# Swaps in a minibinder against a proteasome assembly chaperone 4 family protein

The target was a proteasome assembly chaperone 4 family protein from Phascolarctobacterium.

Target sequence: MKSFVLASGELPYMISAYIILCGDDMIIVISGGEKEHVGAVALGSPRPSLENSKNISSNASLLCLLGHKDDILAREAALRLSRKYNKNVVVTVGIHIDRATGDDLKEVEKNFHVILNMIEDMMVAI

Starting binder sequence: MKKYISKNGTSIGKDENGNIRLSWPADLSDKEIYEGLLELYEKHGDEFDEDLLKIILKLIKKFQ

Predicted complex (target, then binder):
Amino acid sequence: MKSFVLASGELPYMISAYIILCGDDMIIVISGGEKEHVGAVALGSPRPSLENSKNISSNASLLCLLGHKDDILAREAALRLSRKYNKNVVVTVGIHIDRATGDDLKEVEKNFHVILNMIEDMMVAI
Amino acid sequence: MKKYISKNGTSIGKDENGNIRLSWPADLSDKEIYEGLLELYEKHGDEFDEDLLKIILKLIKKFQ
Repeated sequence: MKSFVLASGELPYMISAYIILCGDDMIIVISGGEKEHVGAVALGSPRPSLENSKNISSNASLLCLLGHKDDILAREAALRLSRKYNKNVVVTVGIHIDRATGDDLKEVEKNFHVILNMIEDMMVAI
Repeated sequence: MKKYISKNGTSIGKDENGNIRLSWPADLSDKEIYEGLLELYEKHGDEFDEDLLKIILKLIKKFQ
């Protein structure tokens, strides 16, 4: 299995992605903040679009820990990547900053979206 | 671990487990990413193995 490590942003807001290509499927661990952990897991599964069966859409199945907002980010990544690549995509997200302010969360969200762009950039290069 | 870092913070390399590593600052534009990758290729390209060379060249083309 091929694997890659991507990072964007600066501590304490740095977001890292560890990507494993499992056949045609993707397994991705996204972590960031002050302590690595798993806050949520999402499975994105592609399907033909209900509006136009030639287009790709996706569903997400989600497992989350109580009190974490990582589920929103995990679901977003799984839906985006599974739809784009027509692949099963498993995403775990664990991002934690103690006593995070609104500005902290905005910086994390920015870096999270840069990581999604970087995953797509890597997929072009392999 | 072999890690190569450009002036603008664009970085590519391999870790001790053989994983290809890629990073850049979140605020870089596509043009700045291109410039950073090109700098790494020009300064260090003869040090890259086949996998790393393939990836950096395709990224340079993508951001060109």

None of these binders was made or tested, and all structures and binding effects are computed predictions.

## Design 1: L59Y

Replacing the binder's Leu59 with tyrosine was predicted to make it bind much more weakly. Leu59, in the binder's second helix, had rested against Asp121 and Ala125 of a target helix. With tyrosine, no reliable bound arrangement emerged, perhaps because the ring was too large for the space between the helices.

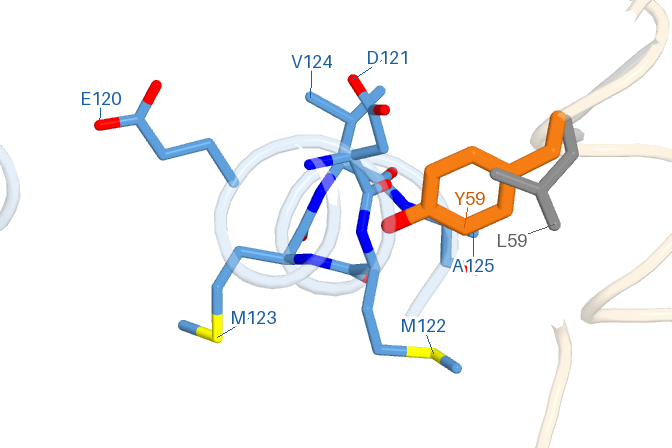
L59Y laid onto the earlier design's pose near target Asp121 and Ala125, with the old side chain gray, the new one orange and target residues blue. The close-ups each come from a single predicted structure, whose polar contacts are dashed; the text goes by what most predictions agree on, which may be fewer bonds.

## Design 2: A26R

The A26R design was predicted to bind more weakly than the starting binder. Ala26, in a binder loop, had only grazed the target. Arginine formed a salt bridge with target Glu107, hydrogen-bonded to Asn111 and packed against Lys110 and Val114, but brought its positive charge close to that of Lys110.

Meanwhile, binder Trp24 lost its backbone hydrogen bonds to target Ala7 and Ser8, and binder Leu22 lost contact with target Met118. These losses and the charge repulsion probably outweighed the gains.

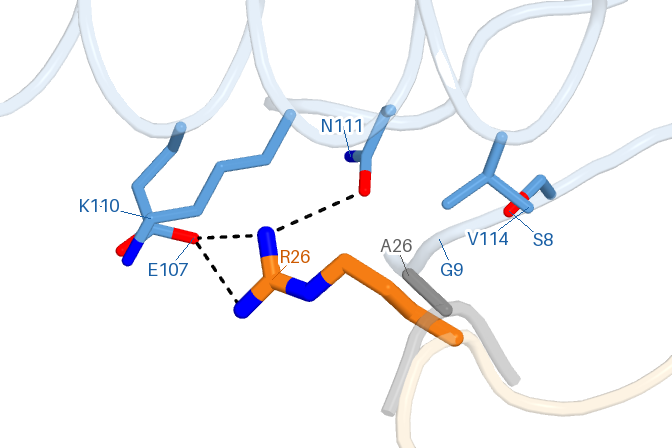
A26R with target Glu107, Lys110, Asn111 and Val114.

## Design 3: R21Y

With tyrosine in place of Arg21, the binder was again predicted to bind more weakly. This position lies in the binder's third strand, which paired with an edge of the target's sheet. Both side chains leaned on target Val5, and binder Lys62 added packing against target Asp121, so the contacts did not explain the decline.

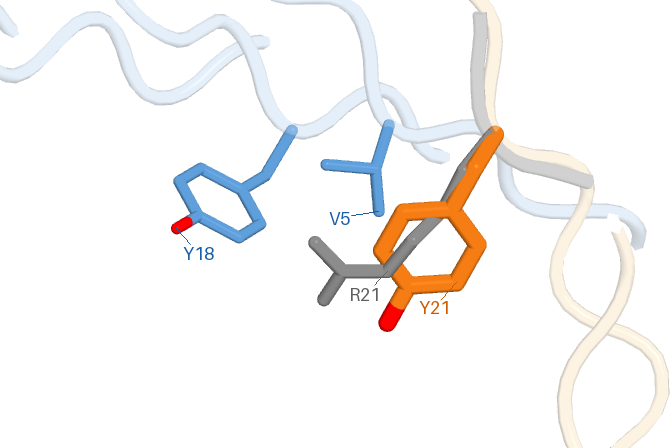
R21Y with target Val5 and Tyr18.

## Design 4: D27Y

D27Y left predicted binding about the same. Asp27, in the binder's loop, had formed a salt bridge with target Lys110, whereas tyrosine found no lasting partner. The bridge apparently contributed little, as is common for charge pairs exposed to water. The starting binder remained the working design.

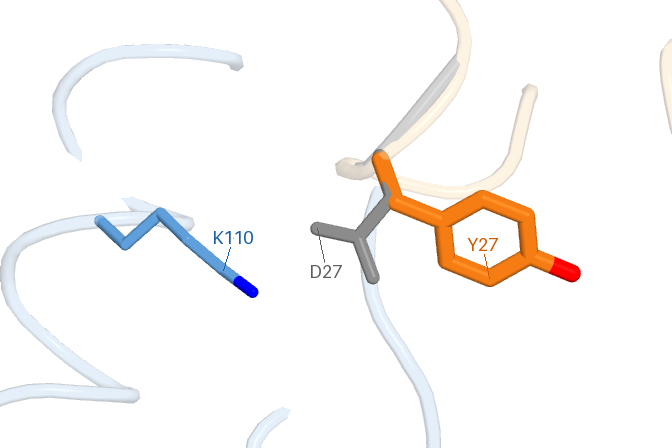
D27Y with target Lys110.

## Design 5: I55W

The binder carrying I55W was predicted to bind far more weakly. Ile55, in the second helix, had nestled against the target's hydrophobic Met122, Ala125 and Ile126. The tryptophan design could not be placed on the target with confidence. Its side chain is also hydrophobic, but its broad double ring probably did not match the shape of this site.

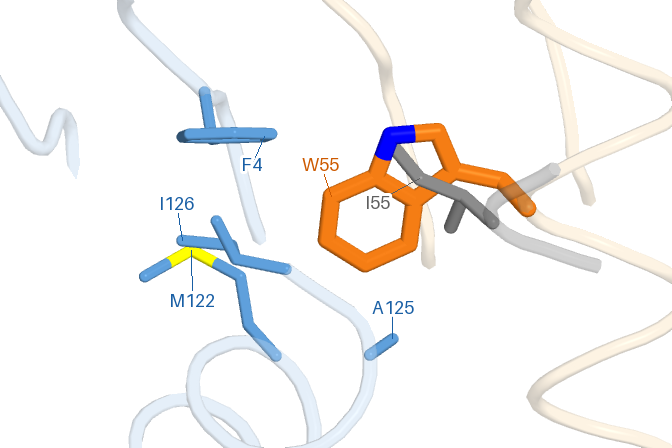
I55W with target Phe4, Met122, Ala125 and Ile126.

## Design 6: F63H

Swapping Phe63 for histidine gave a design predicted to bind more tightly. Near the end of the binder's second helix, phenylalanine had pressed a nonpolar ring against the charged target Asp121. Histidine kept that packing and added a hydrogen bond, which plausibly made it a better partner for the carboxylate.

Elsewhere, the backbone of binder Trp24 traded a hydrogen bond with target Ser8 for one with Gly9, and binder Ile20 lost contact with target Phe4. The F63H binder became the working design.

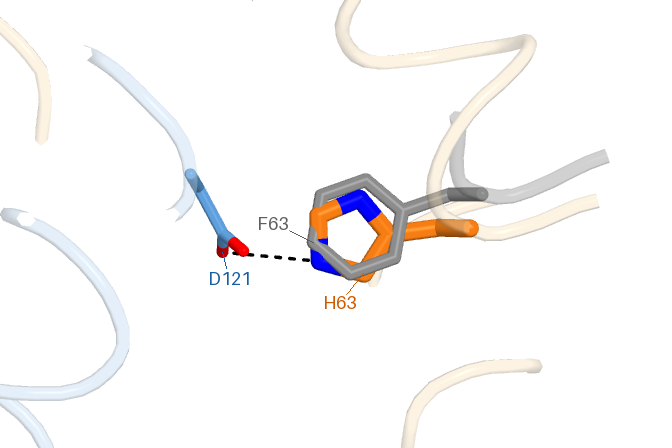
F63H with target Asp121.

## Design 7: H63Q

Changing the new His63 to glutamine was predicted to make the binder bind much more weakly than the working design. Histidine had both packed against and hydrogen-bonded to target Asp121, while the glutamine design had no dependable bound structure. Glutamine can also donate hydrogen bonds, so polarity alone seemed insufficient. The flat ring shared by phenylalanine and histidine may have mattered too.

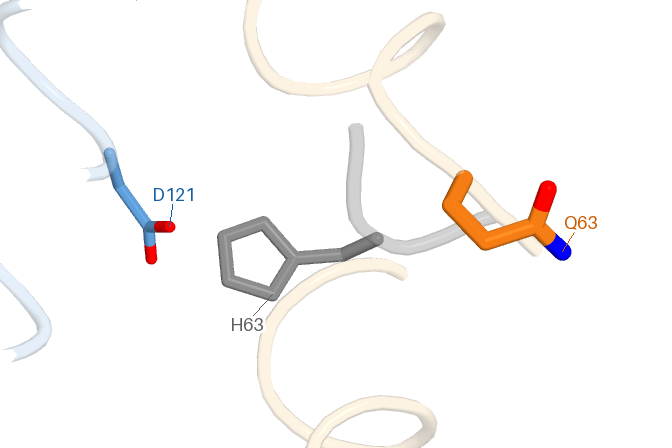
H63Q with target Asp121.

## Design 8: I55L

I55L, too, was predicted to bind far more weakly. The fit of binder Ile55 against target Met122, Ala125 and Ile126 gave way to an uncertain placement of the binder. Leucine matches isoleucine in size but branches one carbon farther from the backbone. Together with the tryptophan result, this suggested a need for a particular hydrophobic shape.

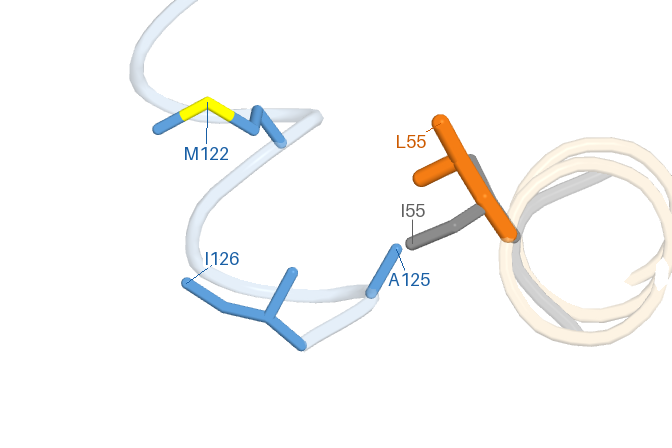
I55L with target Met122, Ala125 and Ile126.

## Design 9: R21H

With histidine replacing Arg21, the binder was predicted to bind more tightly. Histidine lay against target Val5 just as arginine had, but its neighbors gained packing: binder Asn19 against target Ser3, and binder Ile20 against target Met122.

Tyrosine here had been unfavorable, so a ring as such was not the explanation. The more compact histidine may have let the strand settle closer. R21H joined F63H in the working design.

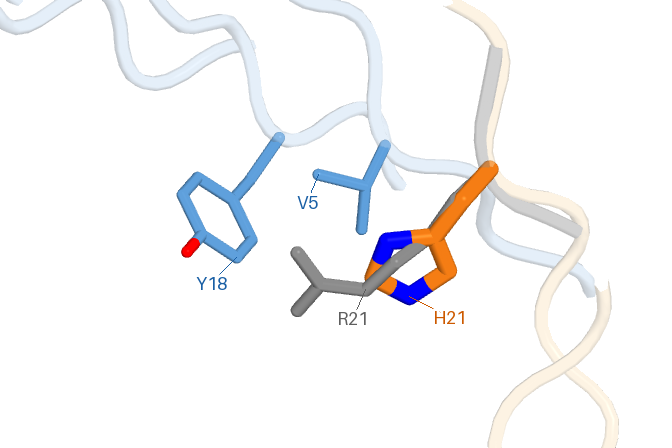
R21H with target Val5 and Tyr18.

## Design 10: N19T

The N19T design was predicted to bind much more weakly. Asn19, in the binder's third strand, had hydrogen-bonded to and packed against target Ser3. Threonine did both and also touched target Phe4, but binder Ile20 lost its contact with target Met122. Branching next to the backbone may have shifted the strand, although the contacts hardly accounted for so large a drop.

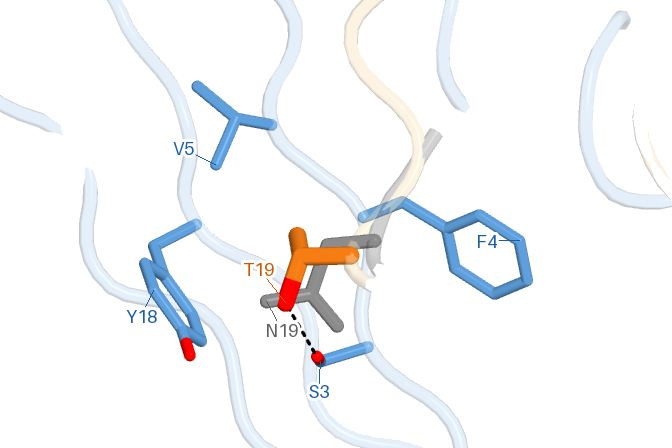
N19T with target Ser3, Phe4, Val5 and Tyr18.

## Design 11: A26P

Proline at position 26 produced a design predicted to bind more tightly. In the working design, Ala26 had packed only against target Asn111, and proline extended this contact to Gly9 and Lys110. Unlike arginine, it did so without placing a positive charge beside the lysine. Its ring also restricts the backbone and may have steadied the binder's loop. A26P was carried forward with F63H and R21H.

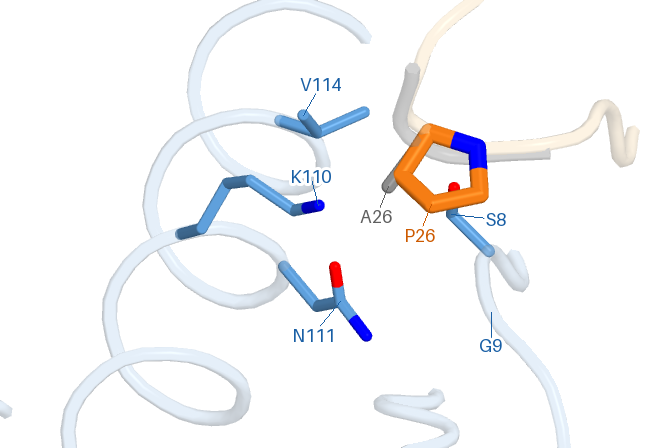
A26P with target Gly9, Lys110 and Asn111.

## Design 12: N19D

Predicted binding was essentially unchanged by N19D. In the current working design, binder Asn19 hydrogen-bonded to target Ser3 and Tyr18. Aspartate kept the bond and packing with Ser3 but lost the bond to Tyr18, apparently at little cost. Unlike threonine, it closely resembles asparagine in shape, which may explain the tolerance. The working design kept Asn19.

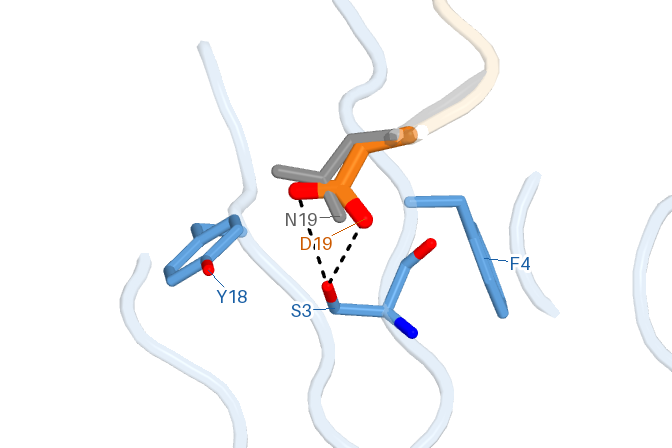
N19D with target Ser3, Phe4 and Tyr18.

## Design 13: L59V

Shortening Leu59 to valine yielded a binder predicted to bind far more weakly. Valine scarcely reached target Asp121 and Ala125, where leucine had packed. Binder Asn19, Leu22 and Ile55 also lost packing against target Ser3, Met118 and Ile126, respectively. Leucine's reach therefore seemed to help seat both the helix and the strand.

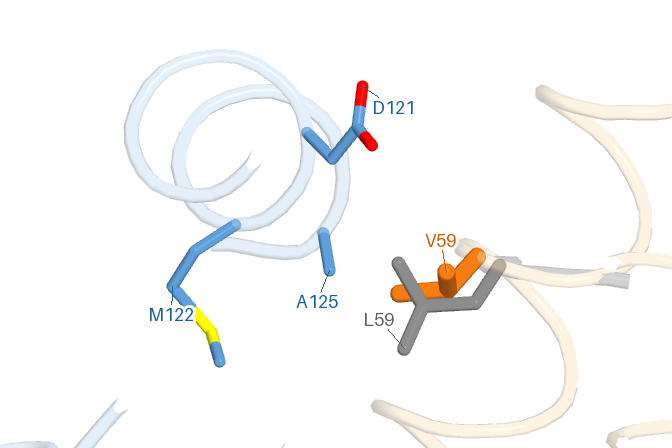
L59V with target Asp121, Met122 and Ala125.

## Design 14: K58H

The K58H design was predicted to bind much more weakly. Lys58, in the binder's second helix, had lain against target Ala125, and with histidine the binder had no well-defined position on the target. A rigid ring may have fitted poorly where a flexible chain could adapt, though no contacts were available to support this.

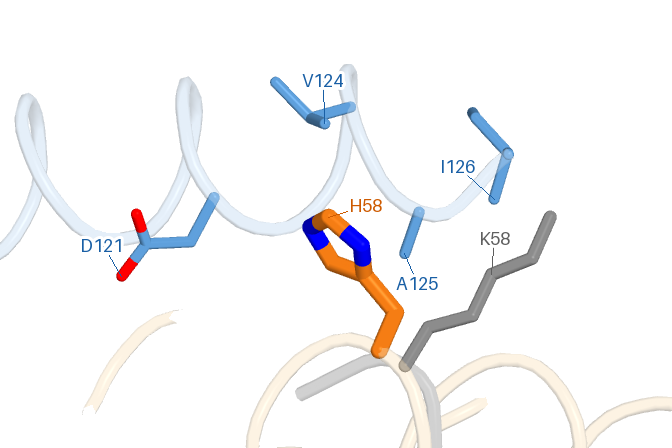
K58H with target Asp121, Val124, Ala125 and Ile126.

## Design 15: K58N

With asparagine at position 58, the binder was predicted to bind about as tightly as the working design. Asparagine preserved lysine's packing against target Ala125 and added a hydrogen bond to that residue's backbone, without evident benefit. Positive charge thus appeared unnecessary here, making shape the likelier problem with histidine. Lys58 was retained.

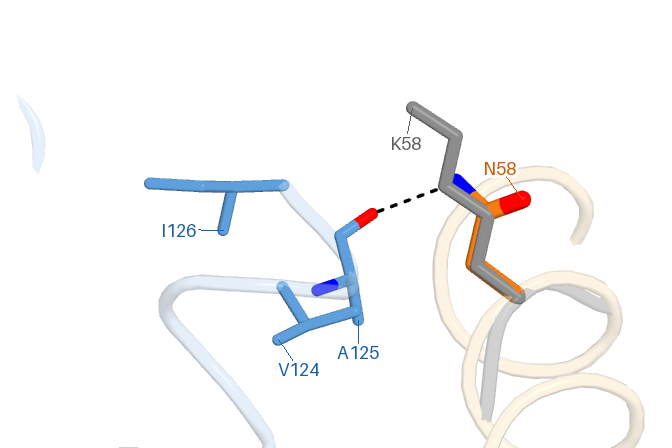
K58N with target Val124, Ala125 and Ile126.

## Design 16: L59Y

Made this time in the working design carrying F63H, R21H and A26P, L59Y was again predicted to bind far more weakly. Leucine had packed against target Asp121 and Ala125, and tyrosine once more left the complex uncertain. Taken with valine, this suggested a space that tolerated neither a larger nor a smaller side chain.

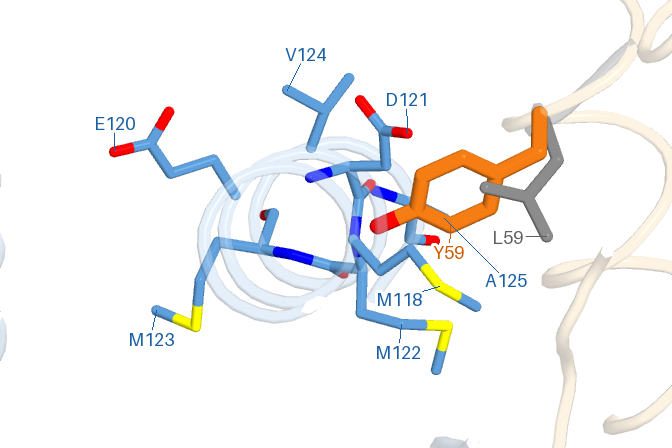
L59Y laid onto the earlier design's pose, with target Met118, Asp121, Met122 and Ala125.

## The final design: R21H, A26P and F63H

Design 11 was the best overall. It was predicted to bind much more tightly than the starting binder, and its interface was modelled with confidence.

Final binder sequence: MKKYISKNGTSIGKDENGNIHLSWPPDLSDKEIYEGLLELYEKHGDEFDEDLLKIILKLIKKHQ

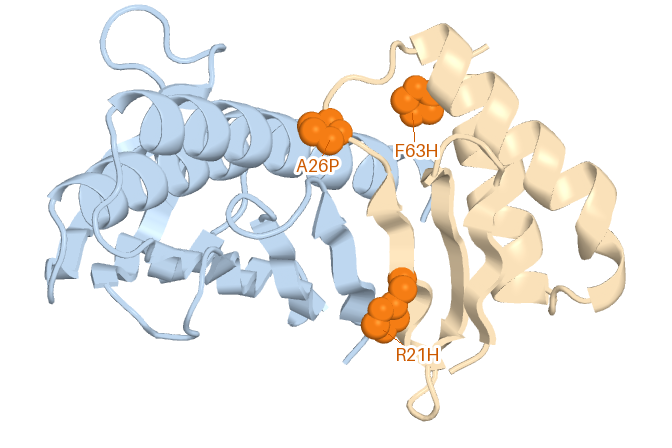
The final complex, with the target pale blue, the binder pale orange and the side chains changed by R21H, A26P and F63H as orange spheres.

## What this target wants from a binder

The predictions favored a binder that paired a strand with the target's sheet and laid a helix against the target's helix. Binder Ile20, Leu22 and Trp24 made backbone hydrogen bonds to target Val5, Ala7 and Ser8, while their hydrophobic side chains together covered Leu6, Met118 and Met122. These residues were never swapped, so their importance was inferred from contacts alone. Along the same strand, the predictions favored histidine at 21 and asparagine or aspartate at 19.

In the binder's helix, the favored residues were isoleucine at 55, against target Met122, Ala125 and Ile126, and leucine at 59, against Asp121 and Ala125. Position 63 did best with histidine, a ring able to hydrogen-bond to Asp121, and position 58 accepted lysine or asparagine. In the loop, compact, uncharged proline was favored at 26, while the salt bridge from 27 appeared dispensable.

The predictions argued against changing size or branching at 55 and 59, and against arginine at 26, near target Lys110. They also disfavored threonine at 19, tyrosine at 21, histidine at 58 and glutamine at 63. A new contact did not guarantee tighter predicted binding, particularly when existing strand contacts were lost along with it.